User: A tryptophan on a strand is the most distinctive residue of this site on Protein CutA homolog, from Ecdysozoa. What does a nanobody need to bind there?

Target: MDRETTCLFSTGTHSVSYVTTPSDEVATKLAEGLLSQNLAACVNIIPGVKSVYKWEGKVNTDTEHMMIIKSRTSRLEDMTKWIRENHPYEVCEVISMPITQGNPPYLQWISDNVPPK

Starting nanobody: DVQLVESGGGLVQPGGSLRLSCAASGFTSNKYVLGWFRQAPGKEREFIGAITLILNATFYAVSEWGRFTISRDNSKNTLYLQMNSLRPEDTAVYYCAAARFGPHRSQLEFDYWGQGTLVTVSS

Predicted structure:
Amino acid sequence: MDRETTCLFSTGTHSVSYVTTPSDEVATKLAEGLLSQNLAACVNIIPGVKSVYKWEGKVNTDTEHMMIIKSRTSRLEDMTKWIRENHPYEVCEVISMPITQGNPPYLQWISDNVPPK
Amino acid sequence: DVQLVESGGGLVQPGGSLRLSCAASGFTSNKYVLGWFRQAPGKEREFIGAITLILNATFYAVSEWGRFTISRDNSKNTLYLQMNSLRPEDTAVYYCAAARFGPHRSQLEFDYWGQGTLVTVSS
């Protein structure tokens, strides 16, 4: 089915964001805080993420949890600030990209749970 | 300077309970992690668990779940270790320690240590 049905949202109205955490409990508490602040509609938490990176001239390996956050693009600045202030890492990973297409009822649900600023 | 002072150790009978306290001060940010360790005579120091200052997220060594609970009183900067159903093998010096996560790392290096408080579990 093509997109003959009018979408209420332009491309990039909603975004997906990725955040790593040191444990399930940190990820869960950040997720609950984001929902309570109306800064995210849904957070998926994926355990068992192997993080490989260079630091101080050496390759390091960690096991982390990944948060996949669905929210409204216009709220990402506030969301990123809140995460930075509440994340236990000194410099936490928060990166985002726009959703170019999705299931219209789901995109509407994101908007219902994350009002514009 | 981060300073950590343990208290509450003592003699307790098997099956008993004890609550250890750690008065903590001197943090330069809210990104610290506070932990409990113990060292029995002739053994290496053993991690029990930790709690983050931000979020109060807790971490436990797998072997210690169920009997030991870590908590904090944020208003007093006090870390607690509640120990229940104590056994003679829990006899050890218990240490409070502090660490930070690196810039974005899950691994912790505990750089600050208290003096320790002795817990003896015997009849």

Expert: Every structure here is modelled, and each swap's effect is inferred from the predicted interface rather than measured. Numbering is sequential along each chain, with no antibody scheme.

User: What does R105N do in CDR3?

Expert: Predicted binding is unchanged. Arginine rests against target Y53, whereas asparagine only grazes Y53, D62 and Y89. A new backbone hydrogen bond from binder S106 to target D62 may compensate. The start remains the running best.

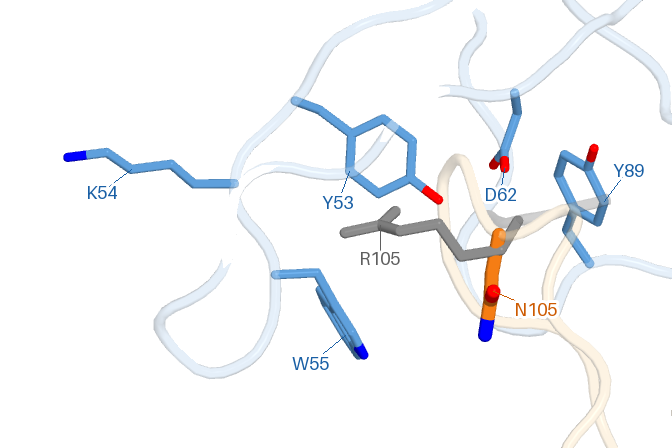
R105N near target Y53, W55, D62 and Y89, with the old side chain gray, the new one orange and target residues blue. Only one of the repeated predictions is pictured each time, with dashes for its possible hydrogen bonds; the text goes by what most predictions agree on, which may be fewer bonds.

User: And T58A, in CDR2?

Expert: The calculation disfavors it. Threonine hydrogen-bonds to E25, on a target helix, through both backbone and side chain. The mutant cannot be placed reliably, so the missing hydroxyl is only a plausible cause.

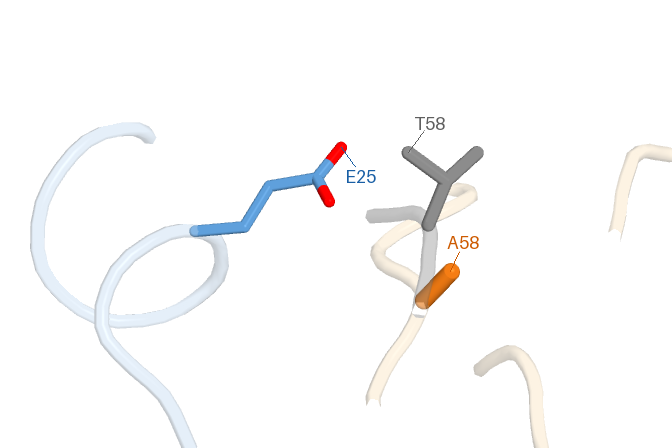
T58A beside target E25.

User: What about L55Q in the same loop?

Expert: Predicted binding is greatly reduced. Leucine lies against target K29 and L30, its backbone hydrogen-bonding to K29. The mutant's pose is uncertain, but a polar amide probably suits this greasy helix patch poorly.

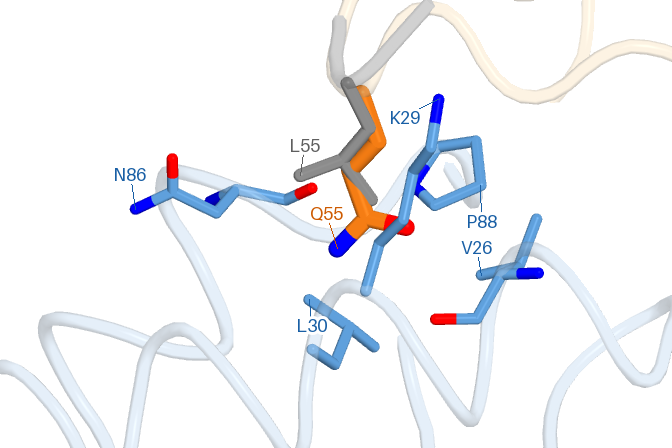
L55Q, laid onto the earlier design's pose, with target V26, K29 and L30.

User: How does P103A fare in CDR3?

Expert: It improves predicted binding and becomes the running best. Proline touches target W55, while alanine sits against V91. Binder F101 and G102 gain backbone-to-backbone hydrogen bonds with target E90, and binder K31 gains a bond to the backbone of target Y89. Removing proline's ring may free the two loops to pair.

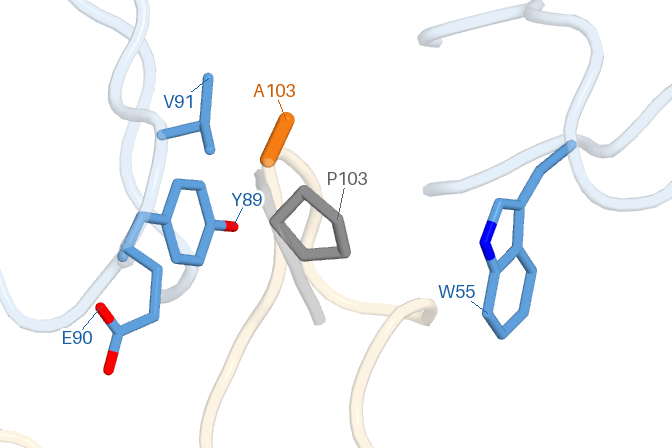
P103A with target W55, Y89, E90 and V91.

User: What happens with I54L in CDR2?

Expert: Predicted binding is reduced. Isoleucine contacts target N86 and P88, and leucine keeps only N86. Moving the branch point may worsen the fit, though the lost contact need not be the cause.

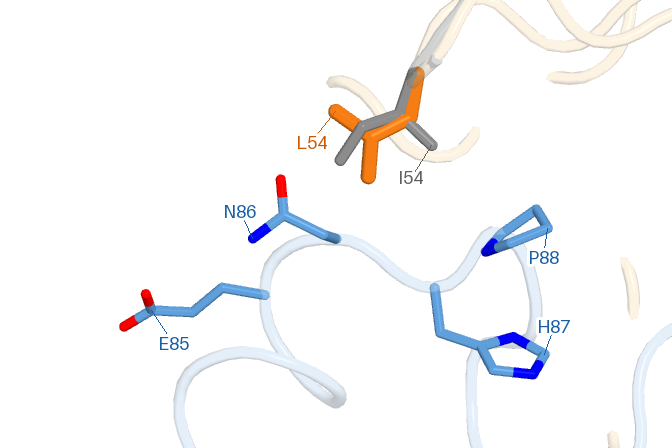
I54L near target N86 and P88.

User: And S106Y in CDR3?

Expert: This mutant is disfavored by the calculation. Serine hydrogen-bonds to target D62 through backbone and side chain; tyrosine keeps the backbone bond but otherwise just leans on D62. Binder K31 also loses its bond to target Y89, and binder R105 its packing with target E64. A short hydroxyl seems better placed for the carboxylate.

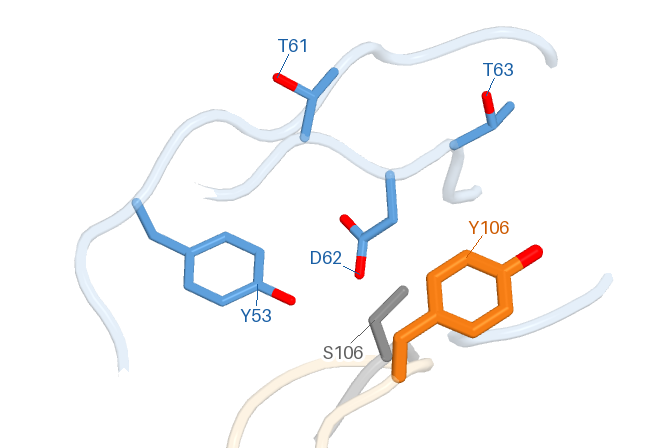
S106Y with target Y53, D62 and T63.

User: What does K31F do in CDR1?

Expert: It reduces predicted binding. Lysine hydrogen-bonds to the backbone of target R84, H87 and Y89 and touches P88 and E90. Phenylalanine lies against Y89 and E90 but has no side-chain donor for those carbonyls, which probably explains the loss.

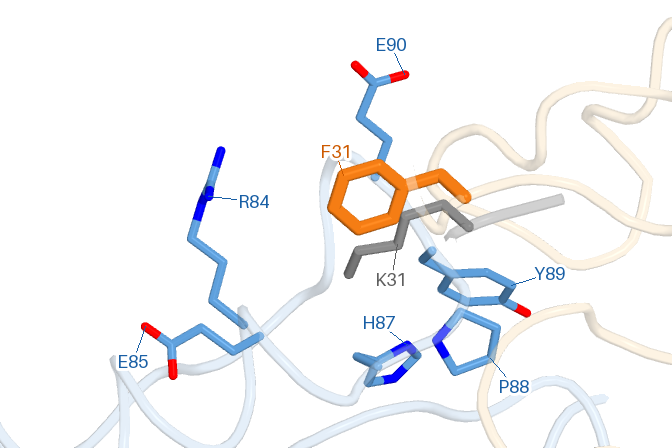
K31F with target R84 and H87 through E90.

User: How about G102Y in CDR3?

Expert: The calculation favors it, so it joins P103A in the running best. Both residues pair through their backbones with target E90 and V91. Binder F59 gains contact with target P22 and S23, while binder K31 loses target Y89 and binder A57 loses target V26. The contacts offer no clear explanation, though replacing flexible glycine may steady the loop.

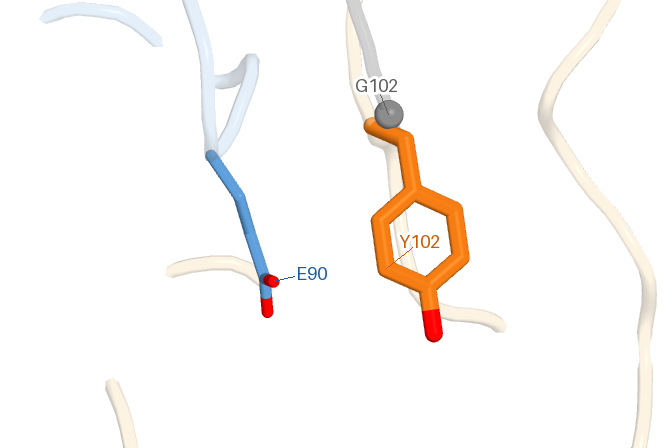
G102Y beside target E90.

User: What if CDR1 and CDR2 change together, as K31W/N56Y?

Expert: Predicted binding is sharply reduced. Tryptophan keeps the hydrogen bond to target H87's backbone and adds contact with P88, but drops the bond to R84. Binder H104 also loses its packing with target E64. Either residue at binder position 56 merely brushes target E25 and K29. Losing lysine may matter again, but the swaps cannot be separated.

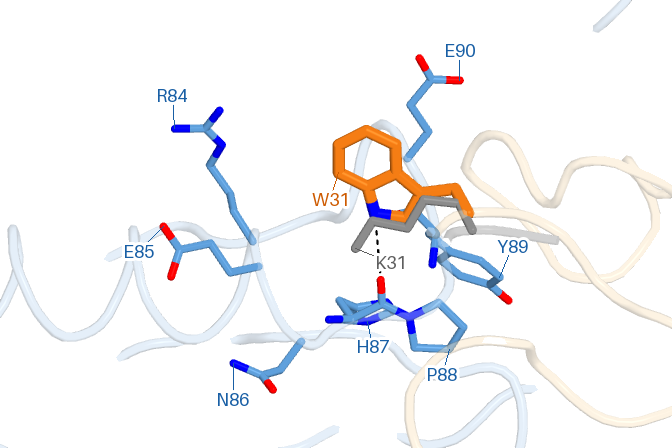
K31W with target R84, H87, P88 and E90.

User: And Y102F?

Expert: Predicted binding stays about level, and tyrosine is kept. Backbone pairing with target E90 and V91 persists, phenylalanine meets target W55 and V91, and binder R100 gains packing with target E90. The hydroxyl appears dispensable.

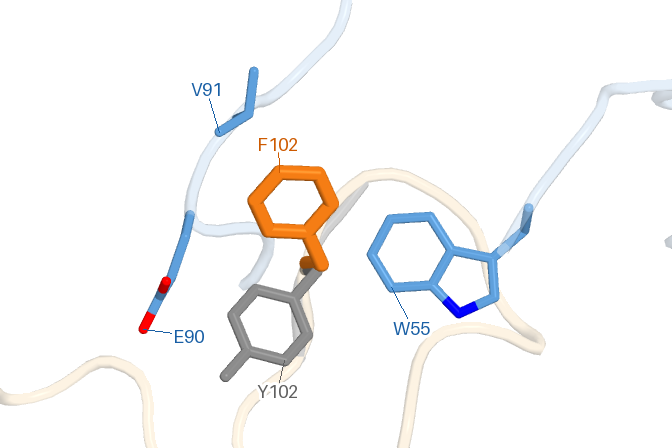
Y102F with target W55, E90 and V91.

User: What about A103F next door?

Expert: The calculation disfavors it. Phenylalanine keeps alanine's contact with target V91 and adds W55, while binder A57 regains target V26. Those gains don't explain the result; perhaps the bulk strains the paired loop.

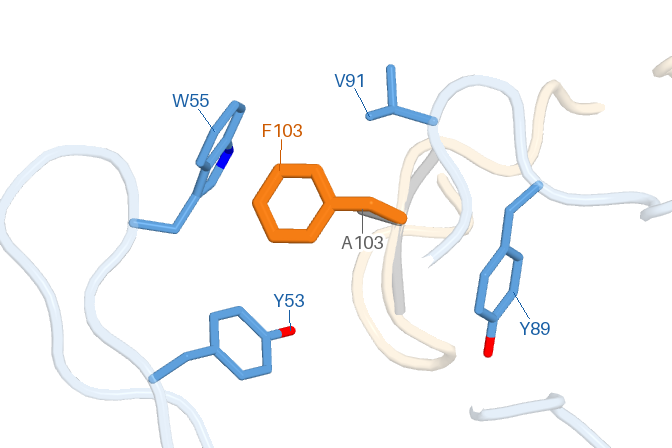
A103F among target Y53, W55, Y89 and V91.

User: And A103T?

Expert: Predicted binding is reduced here too. Alanine's packing with target V91 gives way to glancing contacts with E64, Y89 and V91. Binder R100 gains target E90, but binder F59 loses target P22 and S23. With proline, phenylalanine and threonine all behind alanine, this position seems to need a small side chain.

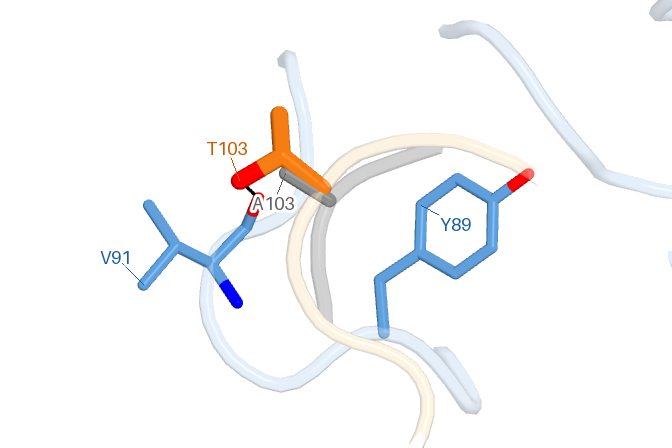
A103T near target Y89 and V91.

User: How does Y102N compare?

Expert: It is disfavored by the calculation. The backbone bonds to target E90 and V91 survive, asparagine touches target W55, and binder A57 regains target V26, so the contacts give no reason. Since phenylalanine matches tyrosine while glycine and asparagine trail, an aromatic ring seems useful.

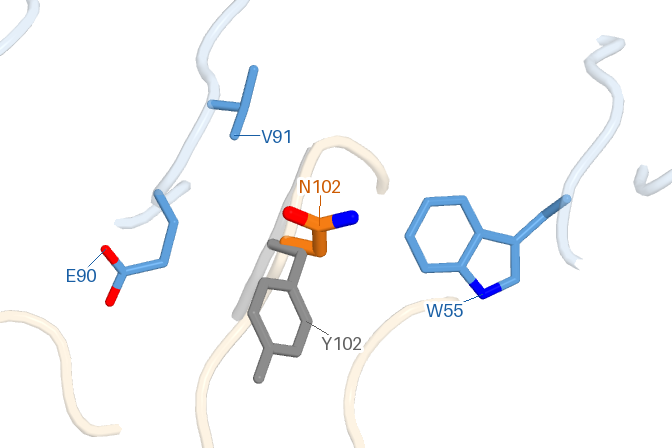
Y102N with target W55, E90 and V91.

User: What does I54K do in CDR2?

Expert: It leaves predicted binding essentially unchanged, and isoleucine stays. Like leucine, lysine keeps target N86 and loses P88, so that loss alone is unlikely to explain leucine's result. Binder A57 also regains target V26.

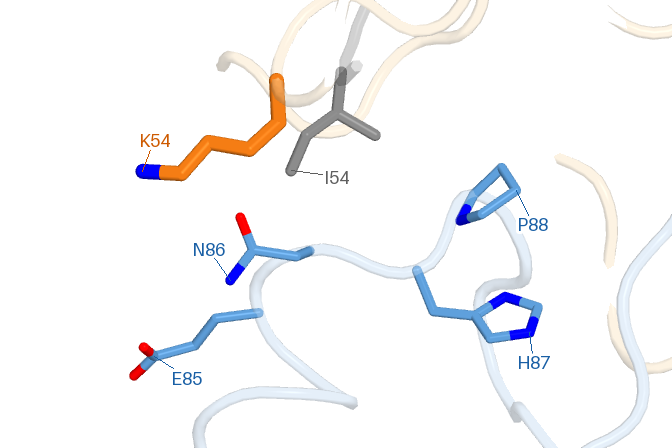
I54K near target N86 and P88.

User: And F59L in that loop?

Expert: The calculation has no real preference, so phenylalanine remains. Leucine holds target P22 but gives up S23, suggesting that a smaller hydrophobic group suffices.

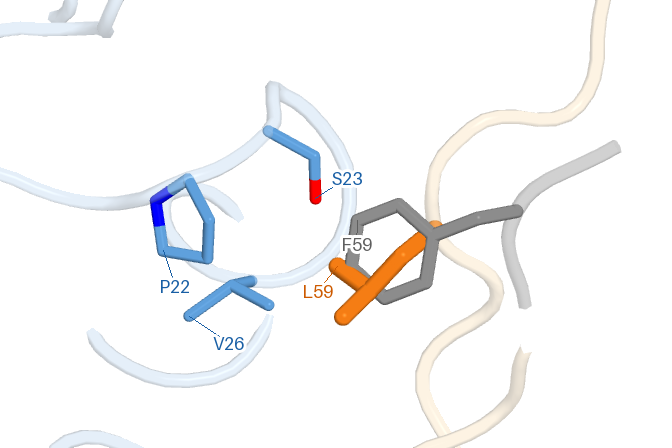
F59L with target P22, S23 and V26.

User: What about F101W/R105K in CDR3?

Expert: Predicted binding is improved, and both swaps enter the running best. Like phenylalanine, tryptophan nestles against target P22, P88 and Y89 and pairs with the backbone of E90. Lysine keeps arginine's contact with target P22 and its backbone bonds to D62, E64 and Y89. It trades a hydrogen bond to T63's backbone for one to P22's, and adds packing with D62 and E64. A broader ring or a slimmer cation could each fit better, but neither swap can be credited alone.

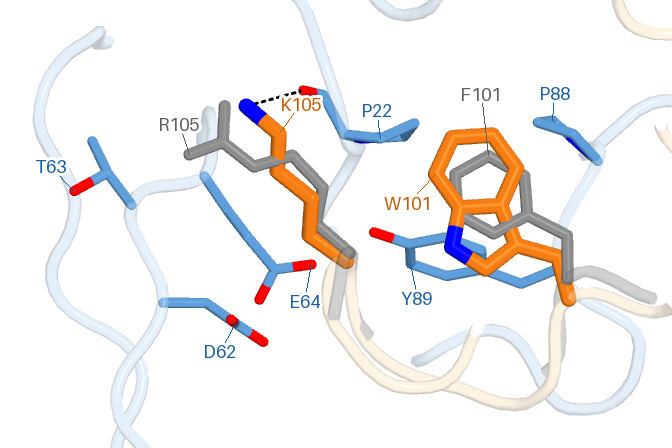
F101W/R105K with target P22, D62, T63, E64, P88 and Y89.

User: Which design is best overall?

Expert: The one carrying F101W/G102Y/P103A/R105K. Its predicted binding is greatly improved over the start, and its interface is modelled with confidence.

Sequence: DVQLVESGGGLVQPGGSLRLSCAASGFTSNKYVLGWFRQAPGKEREFIGAITLILNATFYAVSEWGRFTISRDNSKNTLYLQMNSLRPEDTAVYYCAAARWYAHKSQLEFDYWGQGTLVTVSS

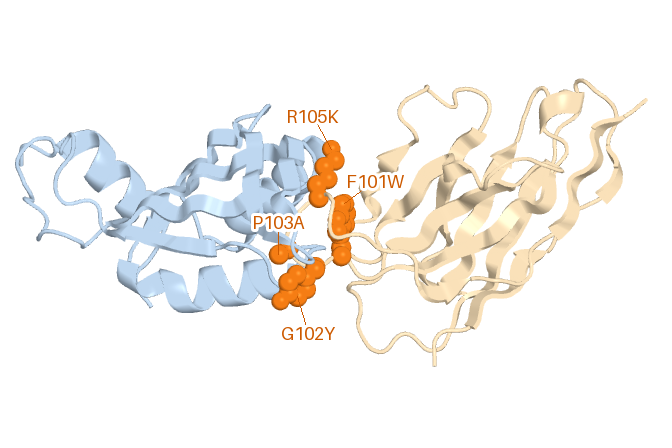
The final complex, with the target pale blue, the binder pale orange and side chains that differ from the start as orange spheres.

User: So what does this target want from a binder?

Expert: The predictions favor a CDR3 that pairs backbone to backbone with target E90 and V91. That goes with an aromatic at binder position 101 against target P22, P88 and Y89, another aromatic at 102, and a small alanine at 103. Binder K105, favored together with W101, lies along the acidic target residues D62 and E64, and binder S106 offers D62 a short hydroxyl.

Elsewhere, they favor lysine at binder position 31 for the target's backbone carbonyls, leucine at 55 for the helix surface at target K29 and L30, and threonine at 58 for target E25, though the mutants at 55 and 58 have uncertain poses. Binder position 59 accepts leucine, and 54 accepts lysine but not leucine.

The calculation argues against aromatics in place of the hydrogen-bonding side chains at 31 and 106, glutamine at 55, alanine at 58, glycine or asparagine at 102, and proline or added bulk at 103, even when that bulk makes more contacts.